A binder for this site on a nucleotidyltransferase domain-containing protein from Bacillaceae faces a mixed chemical problem: clustered acidic side chains lie beside arginines and exposed aromatic rings, so charged and oily groups must be accommodated together.

The target sequence: MAEVHHREAILSKISNILRENLGDKQVTVYLFGSWAKGNIHTSSDIDIAIDHKNLPNGFLYRIRAAFEESTIPYQIDAIDLPNVDENFRNKVFREGIQWDVCKSESPLRTKH

The starting design, a 63-residue minibinder: PNIKLNLSESEKERLLKELEKMMDEIDKILNKLKSKGSPRSIIRFFAQIQREIYRFYREVEAQ

Predicted starting complex, target first:
């Protein structure tokens, strides 16, 4: 379906931006919310969470700016996972899809 | 849009540090709001403020 290709194309753009801004940093990224569940409307925000140990303060405002400057036509809500409440972090771990940004591929892509 | 400022190097450096501090405080607010499940409209409001501060930060940095 064209919707699946569109979703994967958008997530691949996000993956590229994350890789460009996070480089070789030791991070784990999760997709969660409606985009992870497949309930996507044109107005749906894309929810991502970034887990890390040693990223510098303010890394997220640079990433948010990069998303704003891109061609991605969705609002992206990027979360600094170590600095949210434990209950919310556990929700992301439980419900999120882990994302390997080093490969620049959509987290939703699977081999058959 | 460009904003032109007549700043000494020390004034520029101090302004950049104050803008970073403001963005760091907004990150703390955003983390709390998200953790509490606050409405997206409030989260977007603070996120938009942070983005505008970052745009100005980059304009000052480029002076």
């Amino acid at each position: 379906m064209a919707e699946v290709h569109h979703r994967e194309a958008i997530l691949s753009k996000i993956s590229n931006i994350l890789r460009e801004n996070l480089g070789d940093k030791q991070v784990t990224v999760y997709l969660f919310g409606s985009w992870a569940k497949g309930n996507i409307h044109t107005s749906s925000d894309i929810d991502i969470a970034i887990d890390h140990k040693n990223l510098p303060n303010g890394f997220l405002y640079r990433i948010r700016a990069a998303f704003e400057e891109s061609t991605i036509p969705y609002q992206i809500d990027a979360i600094d996972l170590p600095n949210v409440d434990e209950n919310f972090r556990n929700k992301v771990f439980r419900e999120g899809i882990q994302w390997d940004v080093c490969k620049s591929e959509s987290p939703l892509r699977t081999k058959h | 849009p460009n904003i032109k400022l007549n700043l000494s190097e020390s004034e520029k450096e101090r302004l950049l540090k104050e803008l970073e501090k403001m963005m760091d405080e907004i990150d703390k607010i955003l983390n709390k709001l998200k953790s509490k499940g606050s409405p997206r409209s409030i989260i977007r409001f603070f996120a938009q403020i942070q983005r505008e501060i970052y745009r100005f930060y980059r304009e000052v940095e480029a002076q």

All structures and binding effects described here were computed, not measured. The binder met the target with two helices, and each mutant was made from the running best.

## Mutant 1: position 50

The replacement was glutamine 50 to methionine, in the binder's second helix. Gln50 had rested against target Tyr61 and hydrogen-bonded to target Arg64. Relative to the starting design, predicted binding deteriorated sharply. No reliable bound structure emerged, but methionine's inability to keep that hydrogen bond may have contributed.

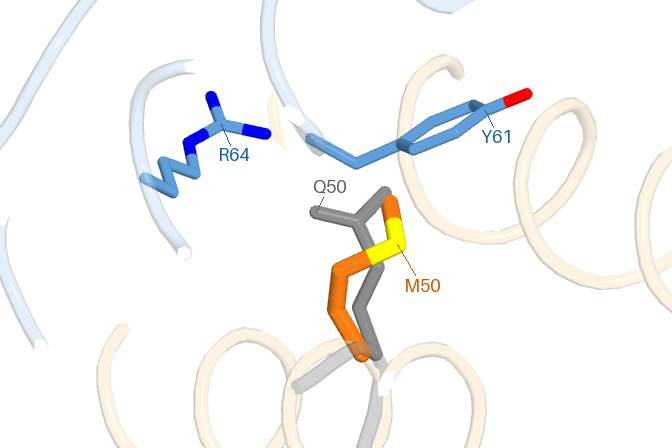
Glutamine 50 to methionine, overlaid on the earlier pose near target Tyr61 and Arg64, with the old side chain gray, the new one orange and target residues blue. These views use one predicted model apiece and draw its polar contacts as dashes; some don't hold up in repeat predictions, and the text doesn't count them.

## Mutant 2: position 44

Changing arginine 44 to histidine replaced a second-helix residue that had formed a salt bridge with target Asp45. The predicted advantage went to the mutant, which became the running best. His44 hydrogen-bonded to Asp45 and lay against target Gln75, while binder Lys34 gained contacts with target Phe32, Asp47 and Phe88. The compact ring probably kept a polar partner while letting the helices settle better.

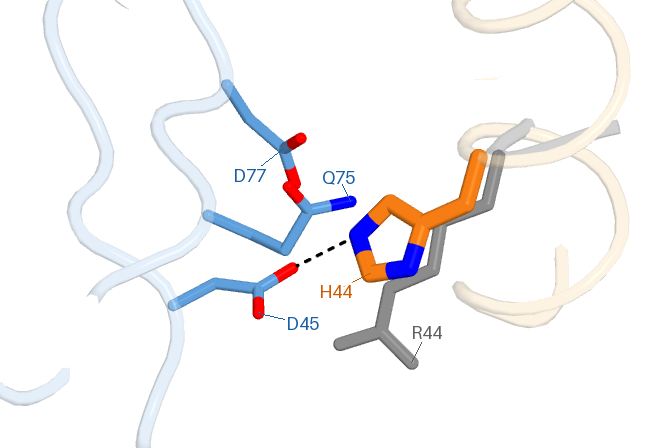
Arginine 44 to histidine, with target Asp45, Gln75 and Asp77.

## Mutant 3: positions 34, 40 and 58

This mutant combined lysine 34 to arginine, arginine 40 to serine and arginine 58 to histidine. All three original residues had formed salt bridges to the target: Lys34 with Asp47 and Asp77, Arg40 with those and Asp45, and Arg58 with Glu69. The combination appeared to impair modelled binding severely, leaving no dependable pose. Lost charge pairing was a plausible cause, though no single replacement could be blamed.

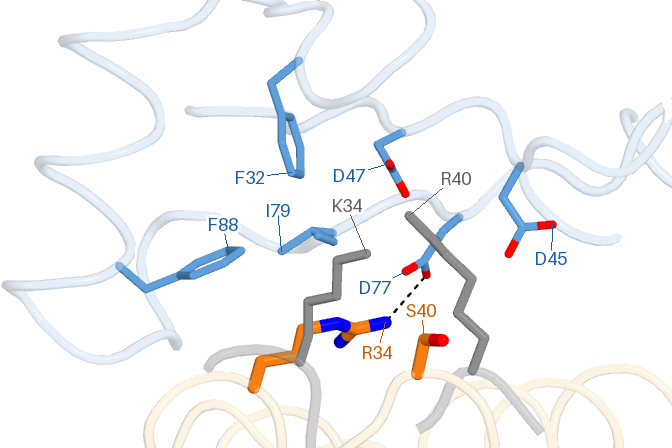
Lysine 34 to arginine and arginine 40 to serine, with target Phe32, Asp45, Asp47, Asp77, Ile79 and Phe88.

## Mutant 4: position 55

Arginine 55 to leucine altered a second-helix residue with no lasting target contact. Recognition of the target was predicted to deteriorate greatly, and the binder could not be placed with confidence. The contacts did not explain this.

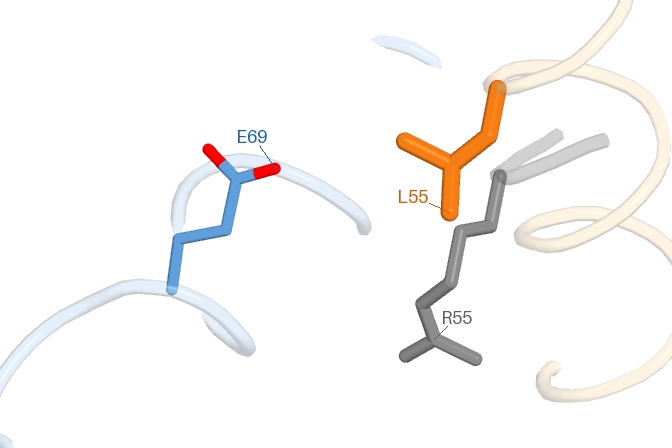
Arginine 55 to leucine, with target Glu69.

## Mutant 5: position 48

Glutamine 48 to lysine added a charge at another second-helix position without a regular partner. The mutant seemed, in the model, to bind about as strongly as the running best, and was not kept. Lys48 found no partner either, which probably explained the tie.

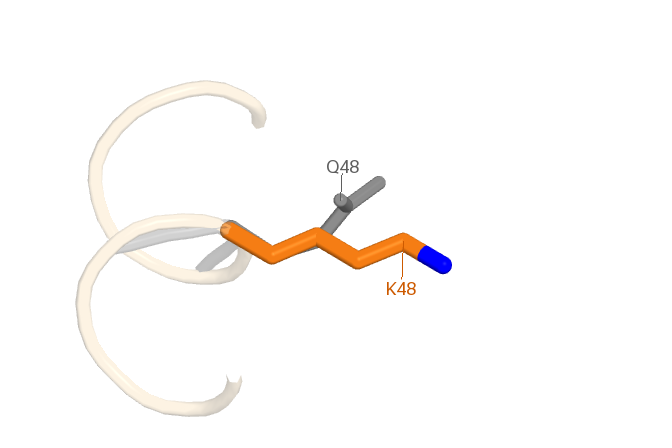
Glutamine 48 to lysine, with no target residue near enough to draw.

## Mutant 6: position 51

Arginine 51 to proline removed a second-helix side chain that had leaned on target Glu68. Relative to the running best, predicted binding deteriorated. Pro51 still touched Glu68, but binder Asn31 lost target Asn83, and binder Ser35 lost its hydrogen bond to the backbone of target Asp85. Proline can distort helices, and may have shifted the binder's seating here.

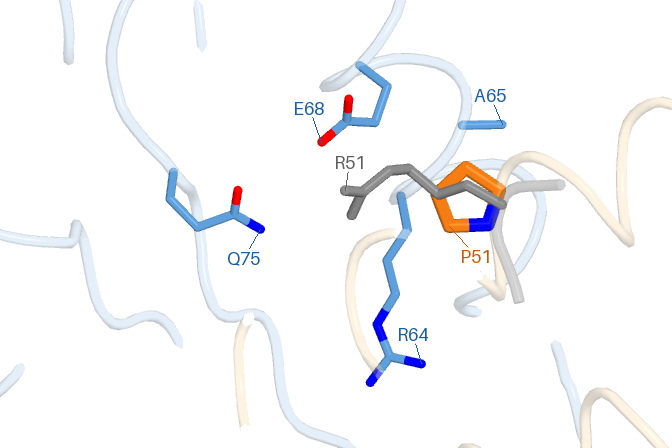
Arginine 51 to proline, with target Arg64, Ala65, Glu68 and Gln75.

## Mutant 7: position 27

Aspartate 27 to asparagine neutralized a first-helix residue that had formed a salt bridge with target Arg64. The computed advantage stayed with the running best. Asn27 hydrogen-bonded to Arg64 and touched target Tyr61, while binder Lys34 left target Phe32. In this setting, the neutral bond apparently did not make up for the charge pair.

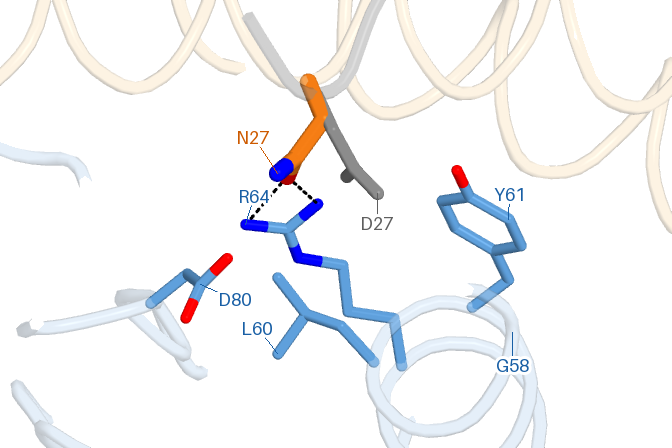
Aspartate 27 to asparagine, with target Gly58, Leu60, Tyr61, Arg64 and Asp80.

## Mutant 8: position 40

Arginine 40 to tyrosine put a ring where the second helix had paired with target Asp45, Asp47 and Asp77. This appeared to impair predicted binding greatly, and no trustworthy complex resulted. The likely cost was removing a positive charge from the acidic cluster without supplying another.

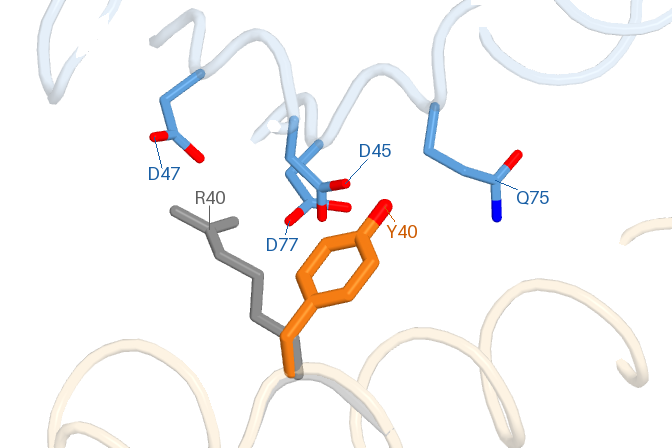
Arginine 40 to tyrosine, overlaid on the earlier pose, with target Asp45, Asp47, Gln75 and Asp77.

## Mutant 9: positions 30, 34 and 35

The first helix received leucine 30 to glutamate, lysine 34 to tyrosine and serine 35 to phenylalanine. Leu30 had grazed target Arg64, Lys34 had bridged target Asp47 and Asp77, and Ser35 had bonded to the backbone of target Asp85. With these replacements, recognition was expected to deteriorate.

Glu30 remained marginal, Tyr34 hydrogen-bonded to Asp47, and Phe35 lay against target Asn87, Phe88 and Lys91. The new packing perhaps failed to repay the lost polar contacts, but the individual effects could not be separated.

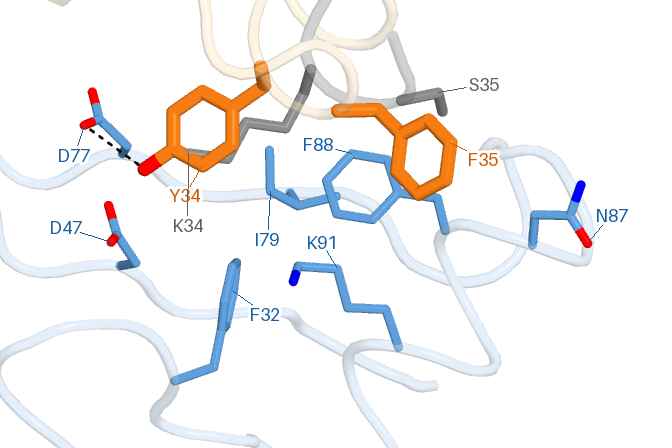
Lysine 34 to tyrosine and serine 35 to phenylalanine, with target Phe32, Asp47, Asp77, Ile79, Asn87, Phe88 and Lys91.

## Mutant 10: positions 24, 50 and 51

Aspartate 24 to asparagine came with glutamine 50 to methionine and arginine 51 to valine. Asp24 had brushed target Asn57, Gly58 and Tyr61, Gln50 had engaged target Tyr61 and Arg64, and Arg51 had touched target Glu68. This mutant was modelled as binding less strongly than the running best.

Asn24 made a backbone hydrogen bond with Tyr61, Met50 rested on Tyr61 and Arg64, and Val51 met target Arg64, Ala65 and Glu68. The setback was smaller than with Met50 alone, so the accompanying replacements, or the inherited His44, may have cushioned it.

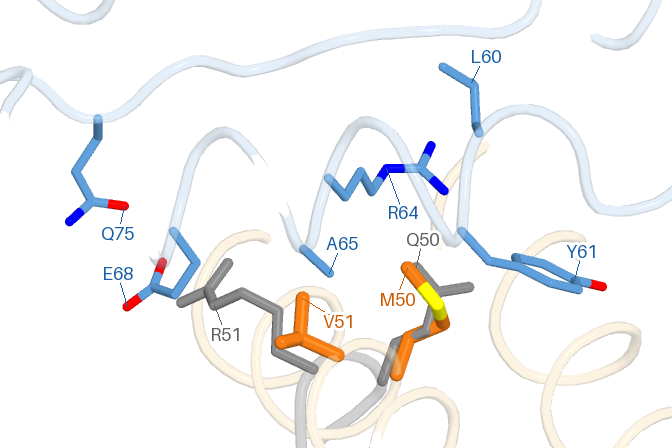
Arginine 51 to valine and glutamine 50 to methionine, with target Leu60, Tyr61, Arg64, Ala65, Glu68 and Gln75.

## Mutant 11: position 30

Leucine 30 to tryptophan enlarged a first-helix residue that had only skimmed target Arg64. Predicted binding fell below that of the running best. Trp30 reached target Asp77, Ala78 and Ile79, but binder Lys34 lost target Phe32 and Phe88, and binder Asn31 lost target Asn83. The bulky ring probably gained contacts at its neighbors' expense.

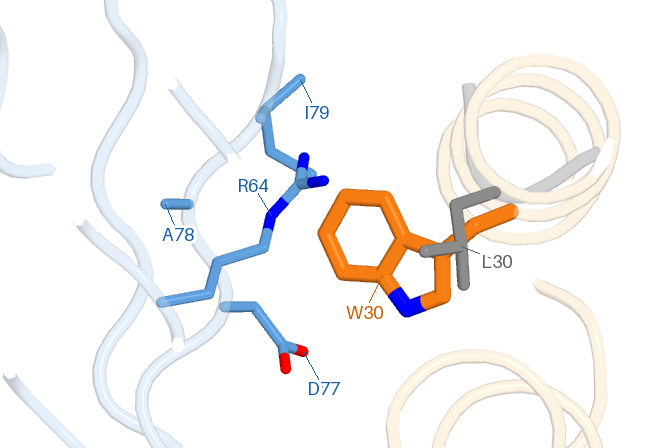
Leucine 30 to tryptophan, with target Arg64, Asp77, Ala78 and Ile79.

## Mutant 12: positions 24, 27 and 58

Here the replacements were aspartate 24 to glycine, aspartate 27 to proline and arginine 58 to glutamine. Asp24 had made only glancing contacts, whereas Asp27 and Arg58 had paired with target Arg64 and Glu69, respectively. The running best held a large predicted advantage, and the mutant had no convincing pose. Both lost salt bridges and a first helix weakened by glycine and proline could have contributed.

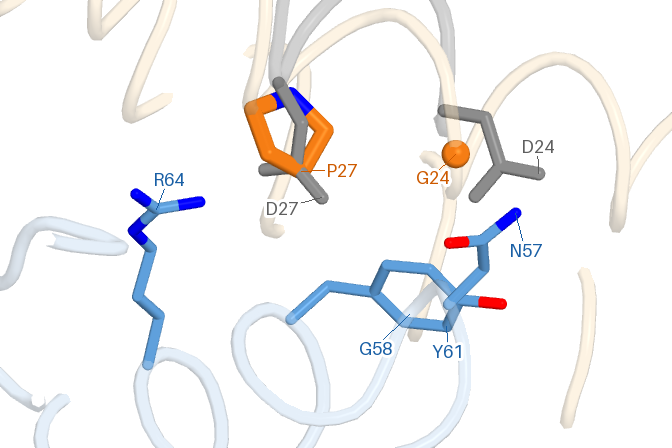
Aspartate 27 to proline and aspartate 24 to glycine, overlaid on the earlier pose, with target Asn57, Gly58, Tyr61 and Arg64.

## Mutant 13: positions 40, 43 and 54

The second helix took arginine 40 to phenylalanine, isoleucine 43 to arginine and tyrosine 54 to phenylalanine. Arg40 had engaged the target's aspartate cluster, Ile43 had scarcely reached target Asp77, and Tyr54 had covered target Tyr61, Arg62 and Ala65. The set appeared to have little effect on computed binding and was not carried forward.

Phe40 touched target Asp45 and Gln75, which binder His44 lost, and Phe54 kept the tyrosine's contacts. Arg43 formed a salt bridge with Asp77, possibly standing in for the charge of Arg40.

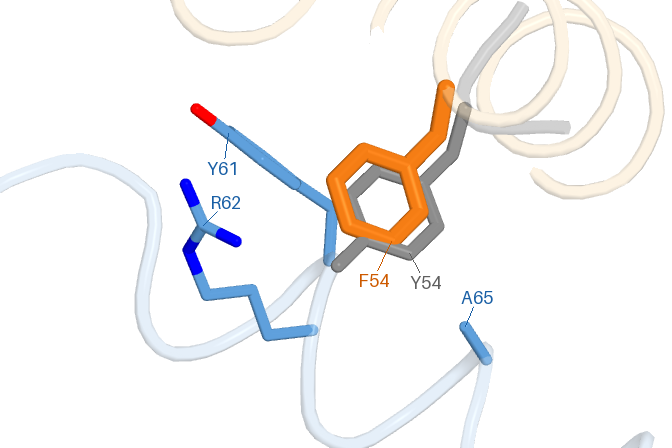
Tyrosine 54 to phenylalanine, with target Tyr61, Arg62 and Ala65.

## Mutant 14: position 50

Glutamine 50 to asparagine shortened the side chain that had met target Tyr61 and Arg64. Recognition was predicted to deteriorate steeply, with no reliable bound arrangement. Since the amide was retained, reach probably mattered here as well as hydrogen bonding.

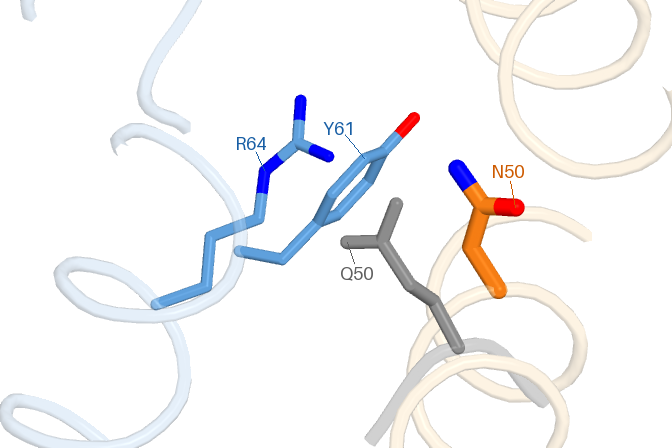
Glutamine 50 to asparagine, with target Tyr61 and Arg64.

## Mutant 15: positions 34, 51 and 62

This mutant joined lysine 34 to tyrosine, arginine 51 to proline and alanine 62 to glutamate. Besides its salt bridges, Lys34 had touched target Phe32, Ile79 and Phe88. Arg51 had rested on target Glu68, and Ala62 had no regular partner. The mutant was predicted to bind more strongly and became the running best.

Tyr34 hydrogen-bonded to target Asp77 and lay against Ile79, Pro51 nestled against target Arg64, Ala65 and Glu68, and Glu62 made no lasting contact. Tyr34 and Pro51 had each appeared in a losing mutant, so the gain probably depended on the combination.

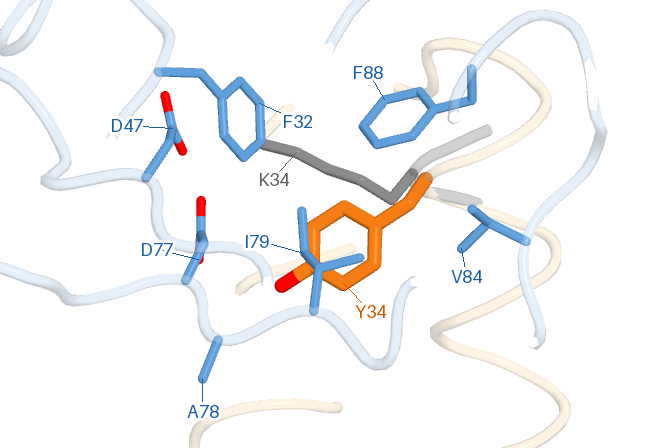
Lysine 34 to tyrosine, with target Phe32, Asp47, Asp77, Ala78, Ile79, Val84 and Phe88.

## Mutant 16: positions 6, 27 and 28

Asparagine 6 to glycine, in a loop, accompanied aspartate 27 to asparagine and lysine 28 to alanine in the first helix. Only Asp27 had held a steady target partner, Arg64. Predicted binding improved, and all three replacements were kept.

Asn27 touched target Tyr61 and hydrogen-bonded to target Arg64 and Asp80. Binder Asn31 also bonded to Asp80, while binder Met23 and Asp24 gained hydrogen bonds with Tyr61. Gly6 and Ala28 had no steady contacts. A neutral amide may suit a spot between opposite charges, but Asn27 alone had lost earlier, so any benefit apparently depended on the surrounding sequence.

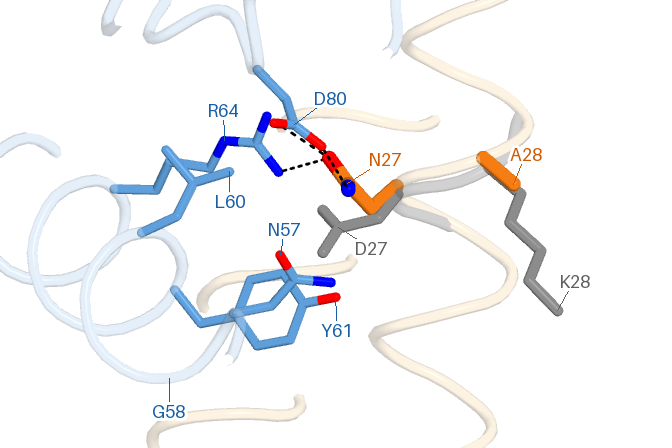
Aspartate 27 to asparagine and lysine 28 to alanine, with target Asn57, Gly58, Leu60, Tyr61, Arg64 and Asp80.

## What the target wants

Mutant 16 was the overall best, with far better predicted binding than the start and a confidently modelled interface. It carried Gly6, Asn27, Ala28, Tyr34, His44, Pro51 and Glu62.

The final sequence: PNIKLGLSESEKERLLKELEKMMDEINAILNKLYSKGSPRSIIHFFAQIQPEIYRFYREVEEQ

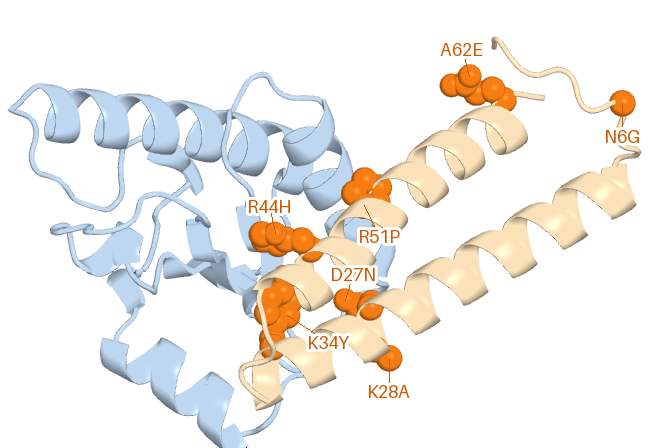
The whole final complex, with the target pale blue, the binder pale orange and side chains that differ from the start as orange spheres.

The predictions favored a positive charge facing target Asp45, Asp47 and Asp77, supplied by binder Arg40 with a compact, polar His44 nearby. Around target Tyr61 and Arg64, they favored the reach and amide of binder Gln50, and the ring at position 54 made the same contacts as either tyrosine or phenylalanine. Binder Asn31, Ser35 and Arg58 extended the interface with polar links to target Asp80, Asp85 and Glu69, respectively. Binder Asn27, Tyr34 and Pro51 were favored only in particular combinations.

The predictions argued against removing the charge at binder position 40 without a substitute, shortening Gln50 or making it nonpolar, crowding position 30 with tryptophan, and exchanging Arg55 for leucine, even though that arginine showed no steady contact.